An IclR-type helix-turn-helix protein from Asticcacaulis poses a problem of mixed chemistry. Its site spans helices and loops where charged side chains lie among hydrophobic ones and glycines, so a binder must cover greasy surface without leaving buried polar groups unpaired.

Target sequence: MIKDTDVQTKSVSGSQTLVRGLMIVEAVASGLVTLNDIAERAGLARSTAYRLASTLVEQGYLSVAPRDAGGGGYRLGDKFLRLSQQANGANG

Starting nanobody: EVQLVESGGGVVQPGGSLRLSCAASGFTLSDFNMYWYRQAAGIERELIASITLDGITKYVDSVKGRFTISRDNSENTMYLQMNSLRAEDTGLYYCASLVPPEDDPSGLISIYWGQGTLVTVSS

Co-folded model of the target and the binder:
């Protein structure tokens, strides 16, 4: 549907912080669960990855399981499921 | 070992104030983001306030303007000043932090909770 024309002027081109956050989301979606692995994949300092990943947790895009419930580590948050369902119209 | 201990809860009338404390041990509080959560009876724990390692604070709309999060790095303690309290603020209040794996051989980031401190707002 959307082709190459829209990509040329998209809002993503102006924000390094947004791109870095999306890289972290993609790293977690690919199966990485530790802060060190996410930081390495995204080419970020560990402290930068911590700040960005923590913001993503706060906003519901990532989650962290309790140690005793699932051993910890980052996972995709339920906000992605909600947005996907909205976009696909599967529930609405 | 990472520990968080909340205190300062109690019974207060509507419109009153309380100050909650969260004493951290086993890590330097100012190196990590810190959070306050609240849990009312019959609902899940909700994030209400946060302070980043850089000192940036955020609040959910229901407490914005009434609650103030702060920290005292020399005491390794975080605070929640709660003003203009309402019946809806009644619940268990937890402090929490996401502590990275360098302090944990498993290498996994984990969420750590205190035991909670009860705030009751009633006439």
């Amino acid at each position: 549907m959307i082709k190459d024309t829209d990509v040329q002027t998209k809002s993503v081109s102006g924000s390094q912080t947004l791109v870095r956050g999306l890289m972290i989301v993609e790293a977690v979606a690919s199966g990485l669960v530790t802060l060190n692995d996410i930081a390495e994949r995204a080419g970020l300092a560990r402290s930068t990855a911590y700040r960005l990943a923590s913001t993503l947790v706060e906003q519901g895009y990532l989650s962290v399981a309790p140690r005793d419930a699932g051993g910890g580590g980052y996972r995709l948050g339920d906000k992605f499921l909600r947005l996907s369902q909205q976009a696909n119209g599967a529930n609405g | 070992e990472v520990q968080l201990v909340e205190s300062g809860g109690g019974v207060v009338q509507p419109g009153g104030s309380l100050r909650l404390s969260c004493a951290a041990s086993g890590f330097t509080l100012s190196d990590f983001n810190m959070y306050w959560y609240r849990q009312a009876a019959g609902i899940e724990r909700e994030l209400i306030a946060s302070i980043t390692l850089d000192g940036i604070t955020k609040y959910v709309d229901s407490v914005k303007g009434r609650f103030t999060i702060s920290r005292d790095n020399s005491e390794n303690t975080m605070y929640l000043q709660m003003n203009s309290l309402r019946a809806e603020d009644t619940g268990l209040y937890y402090c929490a932090s996401l502590v990275p794996p360098e302090d944990d051989p498993s290498g996994l980031i984990s969420i750590y909770w205190g035991q909670g401190t009860l705030v009751t707002v009633s006439s």

Structures and outcomes alike come from computational predictions of the interface, not from measurements. Numbering runs sequentially along each chain, without an antibody scheme, and CDR1 to CDR3 are the nanobody's binding loops. Each trial makes a substitution in the working design, the best so far, and is compared with it.

## Trial 1: I109L

Q: Binder I109, in CDR3, touches target Y50, V64, G73 and Y74. Is I109L predicted to compromise binding?

A: Yes, so isoleucine stays. Leucine keeps a backbone hydrogen bond to target G73 but loses packing there and at V64, and binder Y35 loses its hydrogen bond to target E58. A side chain branched at the beta carbon, next to the backbone, may fit better.

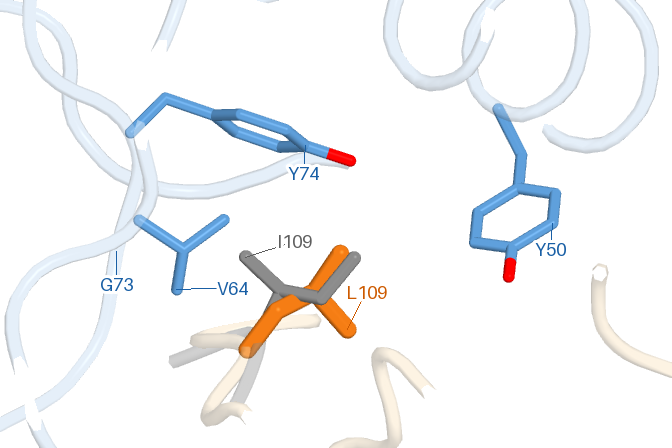
I109L, with the old side chain gray, the new one orange, and target Y50, V64, G73 and Y74 blue. Each close-up shows one of several predicted models, with close polar atoms joined by dashes; only those that persist from model to model count as bonds in the text.

## Trial 2: D54Y

Q: Binder D54, in CDR2, forms a salt bridge with target R51. Will the target be bound less tightly after D54Y?

A: Yes, far less tightly in the prediction, and aspartate remains. The variant cannot be placed reliably. Exchanging a small acid for a bulky ring probably suits this spot poorly.

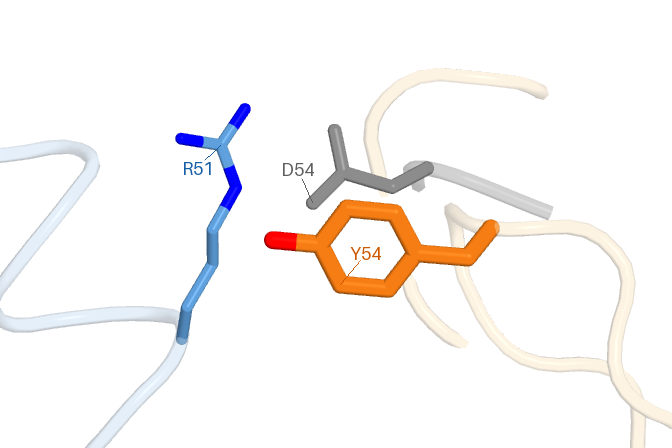
D54Y beside target R51.

## Trial 3: L53M

Q: Binder L53, in CDR2, rests against target R51. Is L53M expected to enhance affinity, reduce it or be neutral?

A: About neutral, so leucine stays. Methionine reaches target Y50 as well as R51, but extra packing here apparently adds little.

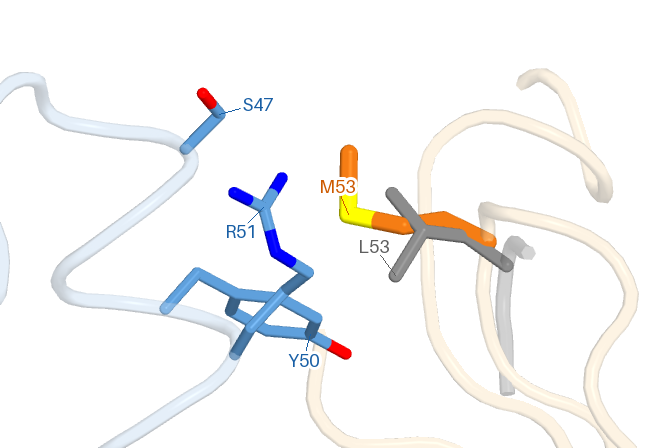
L53M with target S47, Y50 and R51.

## Trial 4: S97T

Q: Binder S97, in CDR3, only grazes target Y50. Does S97T push predicted affinity up or down?

A: Down, and serine is retained. Threonine makes no lasting target contact, while binder L53 gains target Y50 and binder L108 loses target G73. The added methyl may nudge the loop out of position.

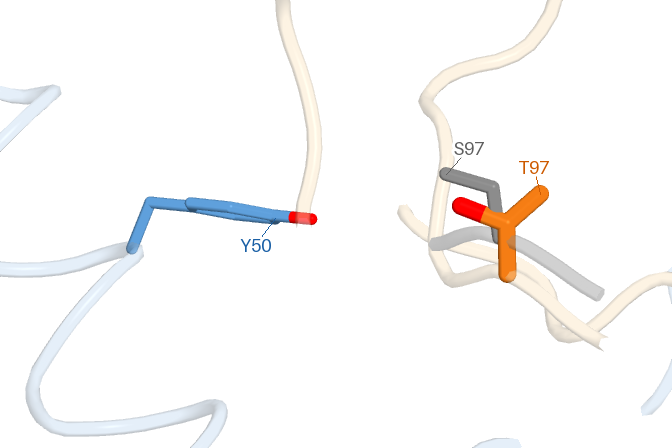
S97T near target Y50.

## Trial 5: N33Y

Q: Binder N33, in CDR1, meets target Y50 through packing and a backbone hydrogen bond. Does N33Y compromise modelled binding?

A: Yes, severely, so asparagine stays. No dependable binding arrangement emerges. Tyrosine may be too large to sit against this target helix.

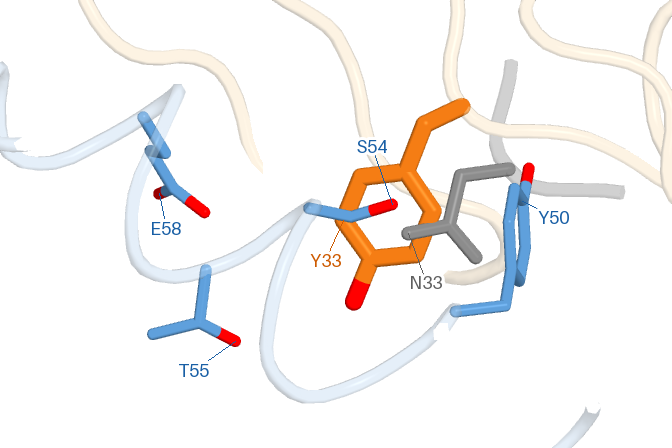
N33Y with target Y50, S54, T55 and E58.

## Trial 6: L108S

Q: Binder L108, in CDR3, covers target loop residues V33, T34, G72 and G73. Is looser binding expected after L108S?

A: Yes, much looser, and the substitution is dropped. The variant's placement is uncertain, but serine may be too small to cover this patch.

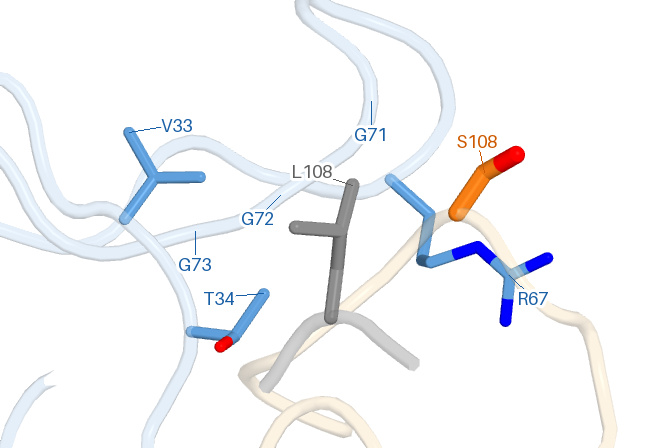
L108S laid onto the earlier design's pose, with target V33, T34, G72 and G73.

## Trial 7: P100L

Q: Binder P100, in CDR3, brushes target R46. Would you class P100L as enhancing, reducing or neutral for predicted affinity?

A: Enhancing, and it enters the working design. Leucine only skims target L35 and R46. Binder L53 gains target Y50, while binder framework residue L47 leaves target E58. These contacts hardly explain the gain; removing proline's backbone constraint may help the loop settle.

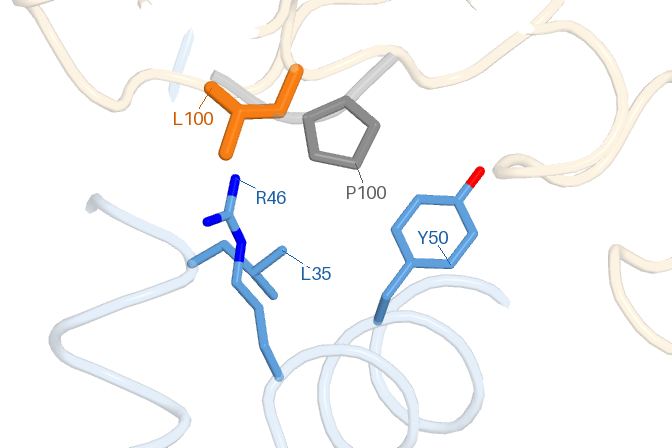
P100L with target L35, R46 and Y50.

## Trial 8: Y112D

Q: Binder Y112, in CDR3, lies against target R67. Which way does Y112D move computed affinity?

A: Down, so tyrosine stays. Despite its complementary charge, aspartate finds no stable partner, and new hydrogen bonds elsewhere do not compensate. The ring probably offers the arginine a surface that a short acid cannot.

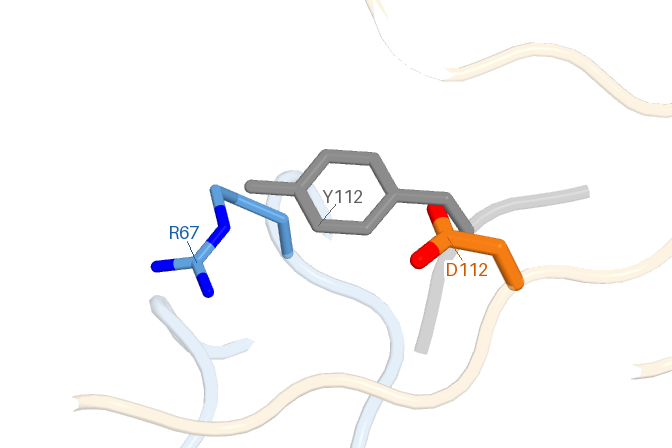
Y112D near target R67.

## Trial 9: I109V

Q: Binder I109 sits among target Y50, V64, G73 and Y74. Does I109V compromise predicted binding?

A: No, it improves it and is carried forward. Valine touches target L35 and Y74 and keeps the backbone bond to G73, while binder L108 gains target T34. Unlike leucine, valine preserves beta branching, which may support the backbone pairing, and it has less bulk to accommodate.

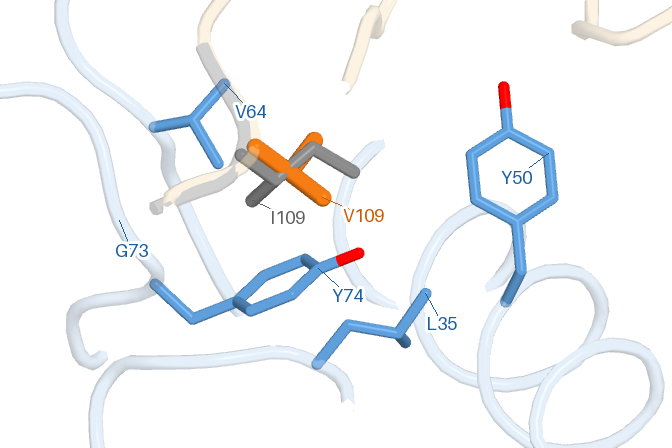
I109V with target L35, Y50, V64, G73 and Y74.

## Trial 10: L53P

Q: Binder L53 now contacts target Y50 and R51. Will the modelled grip loosen after L53P?

A: No, it is about equally tight, and leucine remains. Proline has no persistent target contact, and binder D54 loses its salt bridge to target R51. New polar bonds from binder N33 and K58 to target E58 may offset these losses.

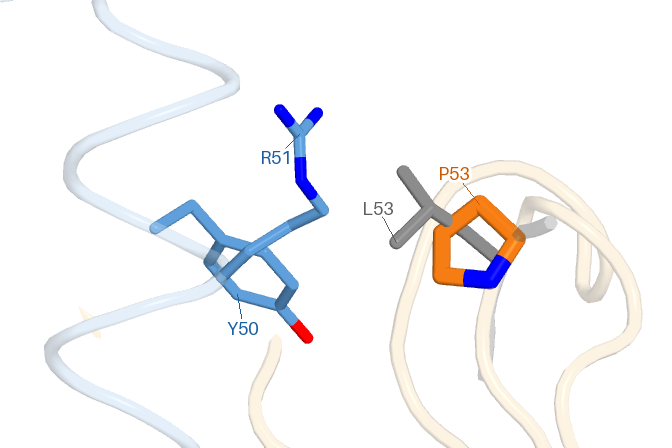
L53P with target Y50 and R51.

## Trial 11: Y35V

Q: Binder Y35, in CDR1, presses against target E58 and hydrogen-bonds to it. Is Y35V predicted to be affinity-enhancing, affinity-reducing or neutral?

A: Strongly affinity-reducing, so tyrosine stays. Valine scarcely reaches target E58, and binder I111 loses its backbone bond to target A65. Tyrosine's length and hydroxyl probably suit this glutamate, though the trial does not separate their contributions.

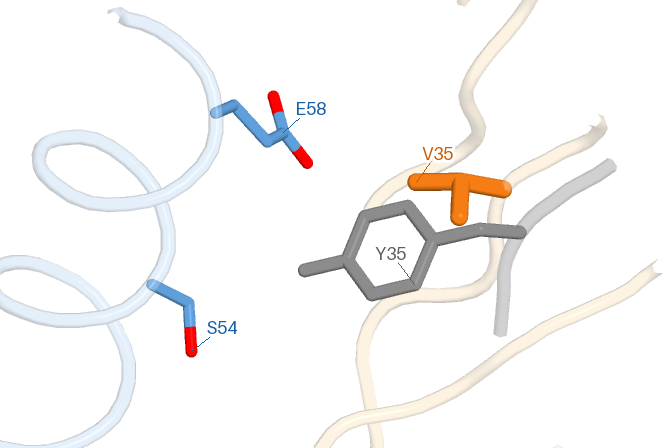
Y35V with target S54 and E58.

## Trial 12: I111A

Q: Binder I111, in CDR3, lies along target V64, A65 and P66. In your view, does I111A raise or lower predicted affinity?

A: Neither, it seems, and isoleucine is kept. Alanine still touches target V64 and retains the backbone hydrogen bond to A65, which may matter more here than side-chain size.

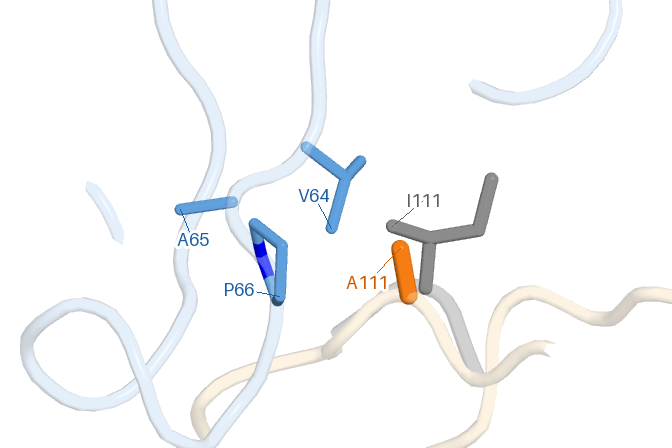
I111A with target V64, A65 and P66.

## Trial 13: S110Y

Q: Binder S110, in CDR3, touches target R67. Does S110Y compromise computed binding?

A: No, it is an improvement and joins the working design. Tyrosine spans target R67, G71 and G72. Binder D103 gains a salt bridge to that arginine, and binder D104 also contacts it. Broader coverage of this loop plausibly outweighs lost packing at target T34 and L35.

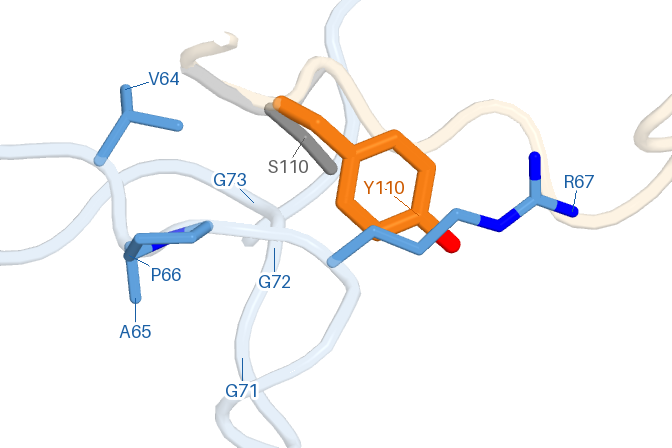
S110Y with target residues including R67, G71 and G72.

## Trial 14: L108T

Q: Binder L108 now covers target V33, G72 and G73. Will the target be held less tightly after L108T?

A: No, about equally tightly by prediction, so leucine stays. Threonine touches only target G72, but binder G107 gains a backbone bond to target L35, which binder V109 also contacts. These gains may compensate.

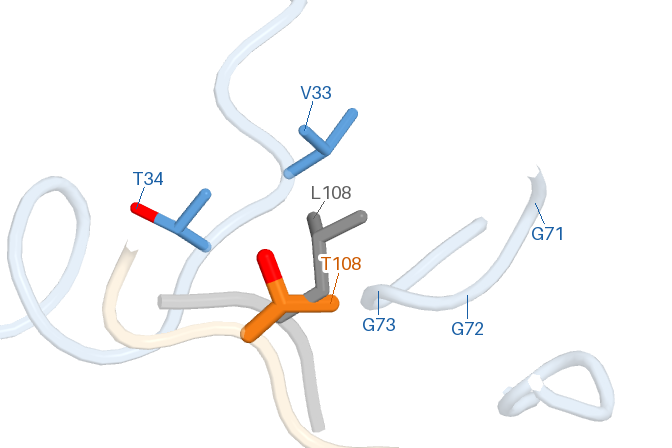
L108T with target V33, T34, G71, G72 and G73.

## Trial 15: Y110D

Q: Binder Y110 lies across target R67, G71 and G72. Does Y110D enhance, reduce or preserve modelled affinity?

A: It reduces it greatly, and tyrosine is retained. Aspartate forms a salt bridge with target R67 but leaves the glycines, while binder D103 and D104 disengage from the arginine. A third acid may compete with those two while giving up the ring's coverage.

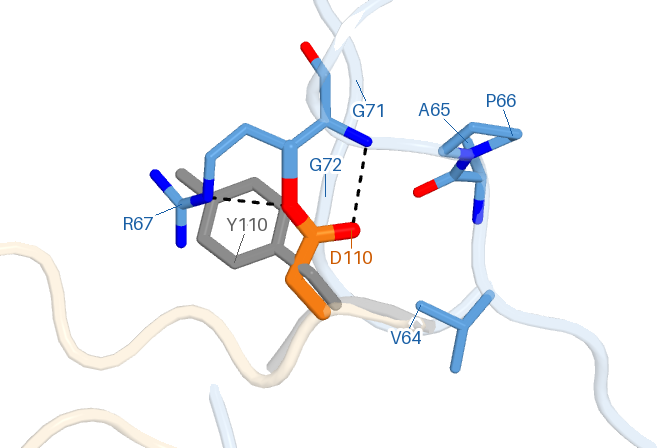
Y110D with target residues including R67, G71 and G72.

## Trial 16: L108H

Q: Binder L108 still rests on target V33, G72 and G73. Does L108H push expected affinity up or down?

A: Neither appreciably, so the working design stands. Histidine keeps both glycine contacts but not target V33, and binder L98 loses target V64. With threonine also tolerated, some bulk beyond serine may suffice, although serine's result comes from an earlier working design.

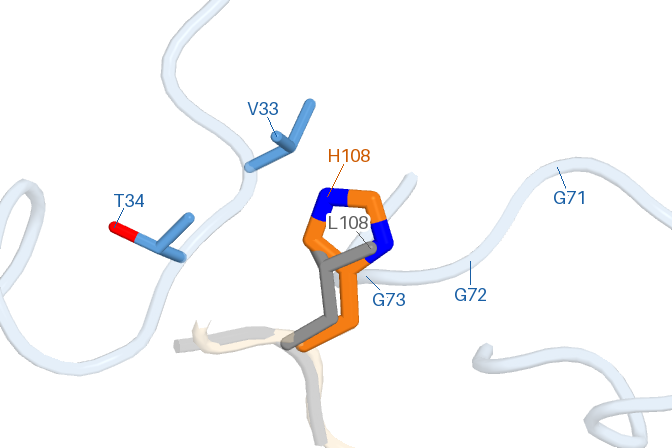
L108H with target V33, T34, G71, G72 and G73.

## What this target wants

The best design carries P100L+I109V+S110Y and is predicted to bind far better than the start, with a confidently modelled interface.

Final sequence: EVQLVESGGGVVQPGGSLRLSCAASGFTLSDFNMYWYRQAAGIERELIASITLDGITKYVDSVKGRFTISRDNSENTMYLQMNSLRAEDTGLYYCASLVLPEDDPSGLVYIYWGQGTLVTVSS

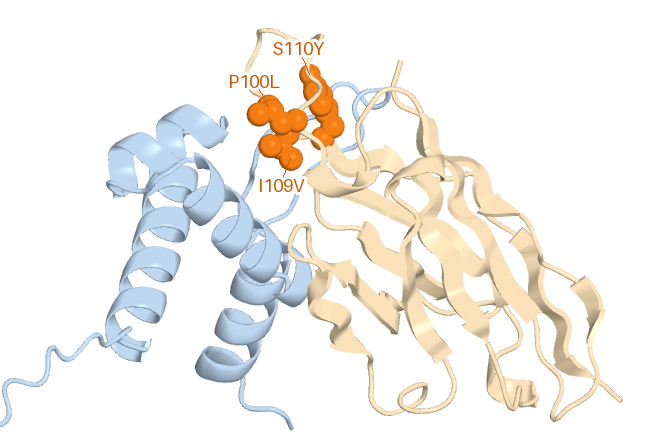
The final complex, with the target pale blue, the binder pale orange and side chains that differ from the start as orange spheres.

Along the target's helices, binder F32, N33 and L98 gather around target Y50, binder Y35 hydrogen-bonds to target E58, and binder D54 pairs with target R51. The predictions favor keeping tyrosine at binder position 35 and compact polar residues at 33, 54 and 97.

Along the target's loops, they favor a small beta-branched residue at binder position 109, backbone-paired with target G73, and tyrosines at binder positions 110 and 112 against target R67, with binder D103 and D104 supplying the opposite charge. Leucine is preferred to proline at binder position 100. Binder positions 53 and 111 tolerate the substitutions tried, and 108 accepts leucine, threonine or histidine.

In the binder, the predictions disfavor tyrosine at 33 or 54, valine at 35, threonine at 97, serine at 108, leucine at 109, and aspartate in place of either ring beside target R67.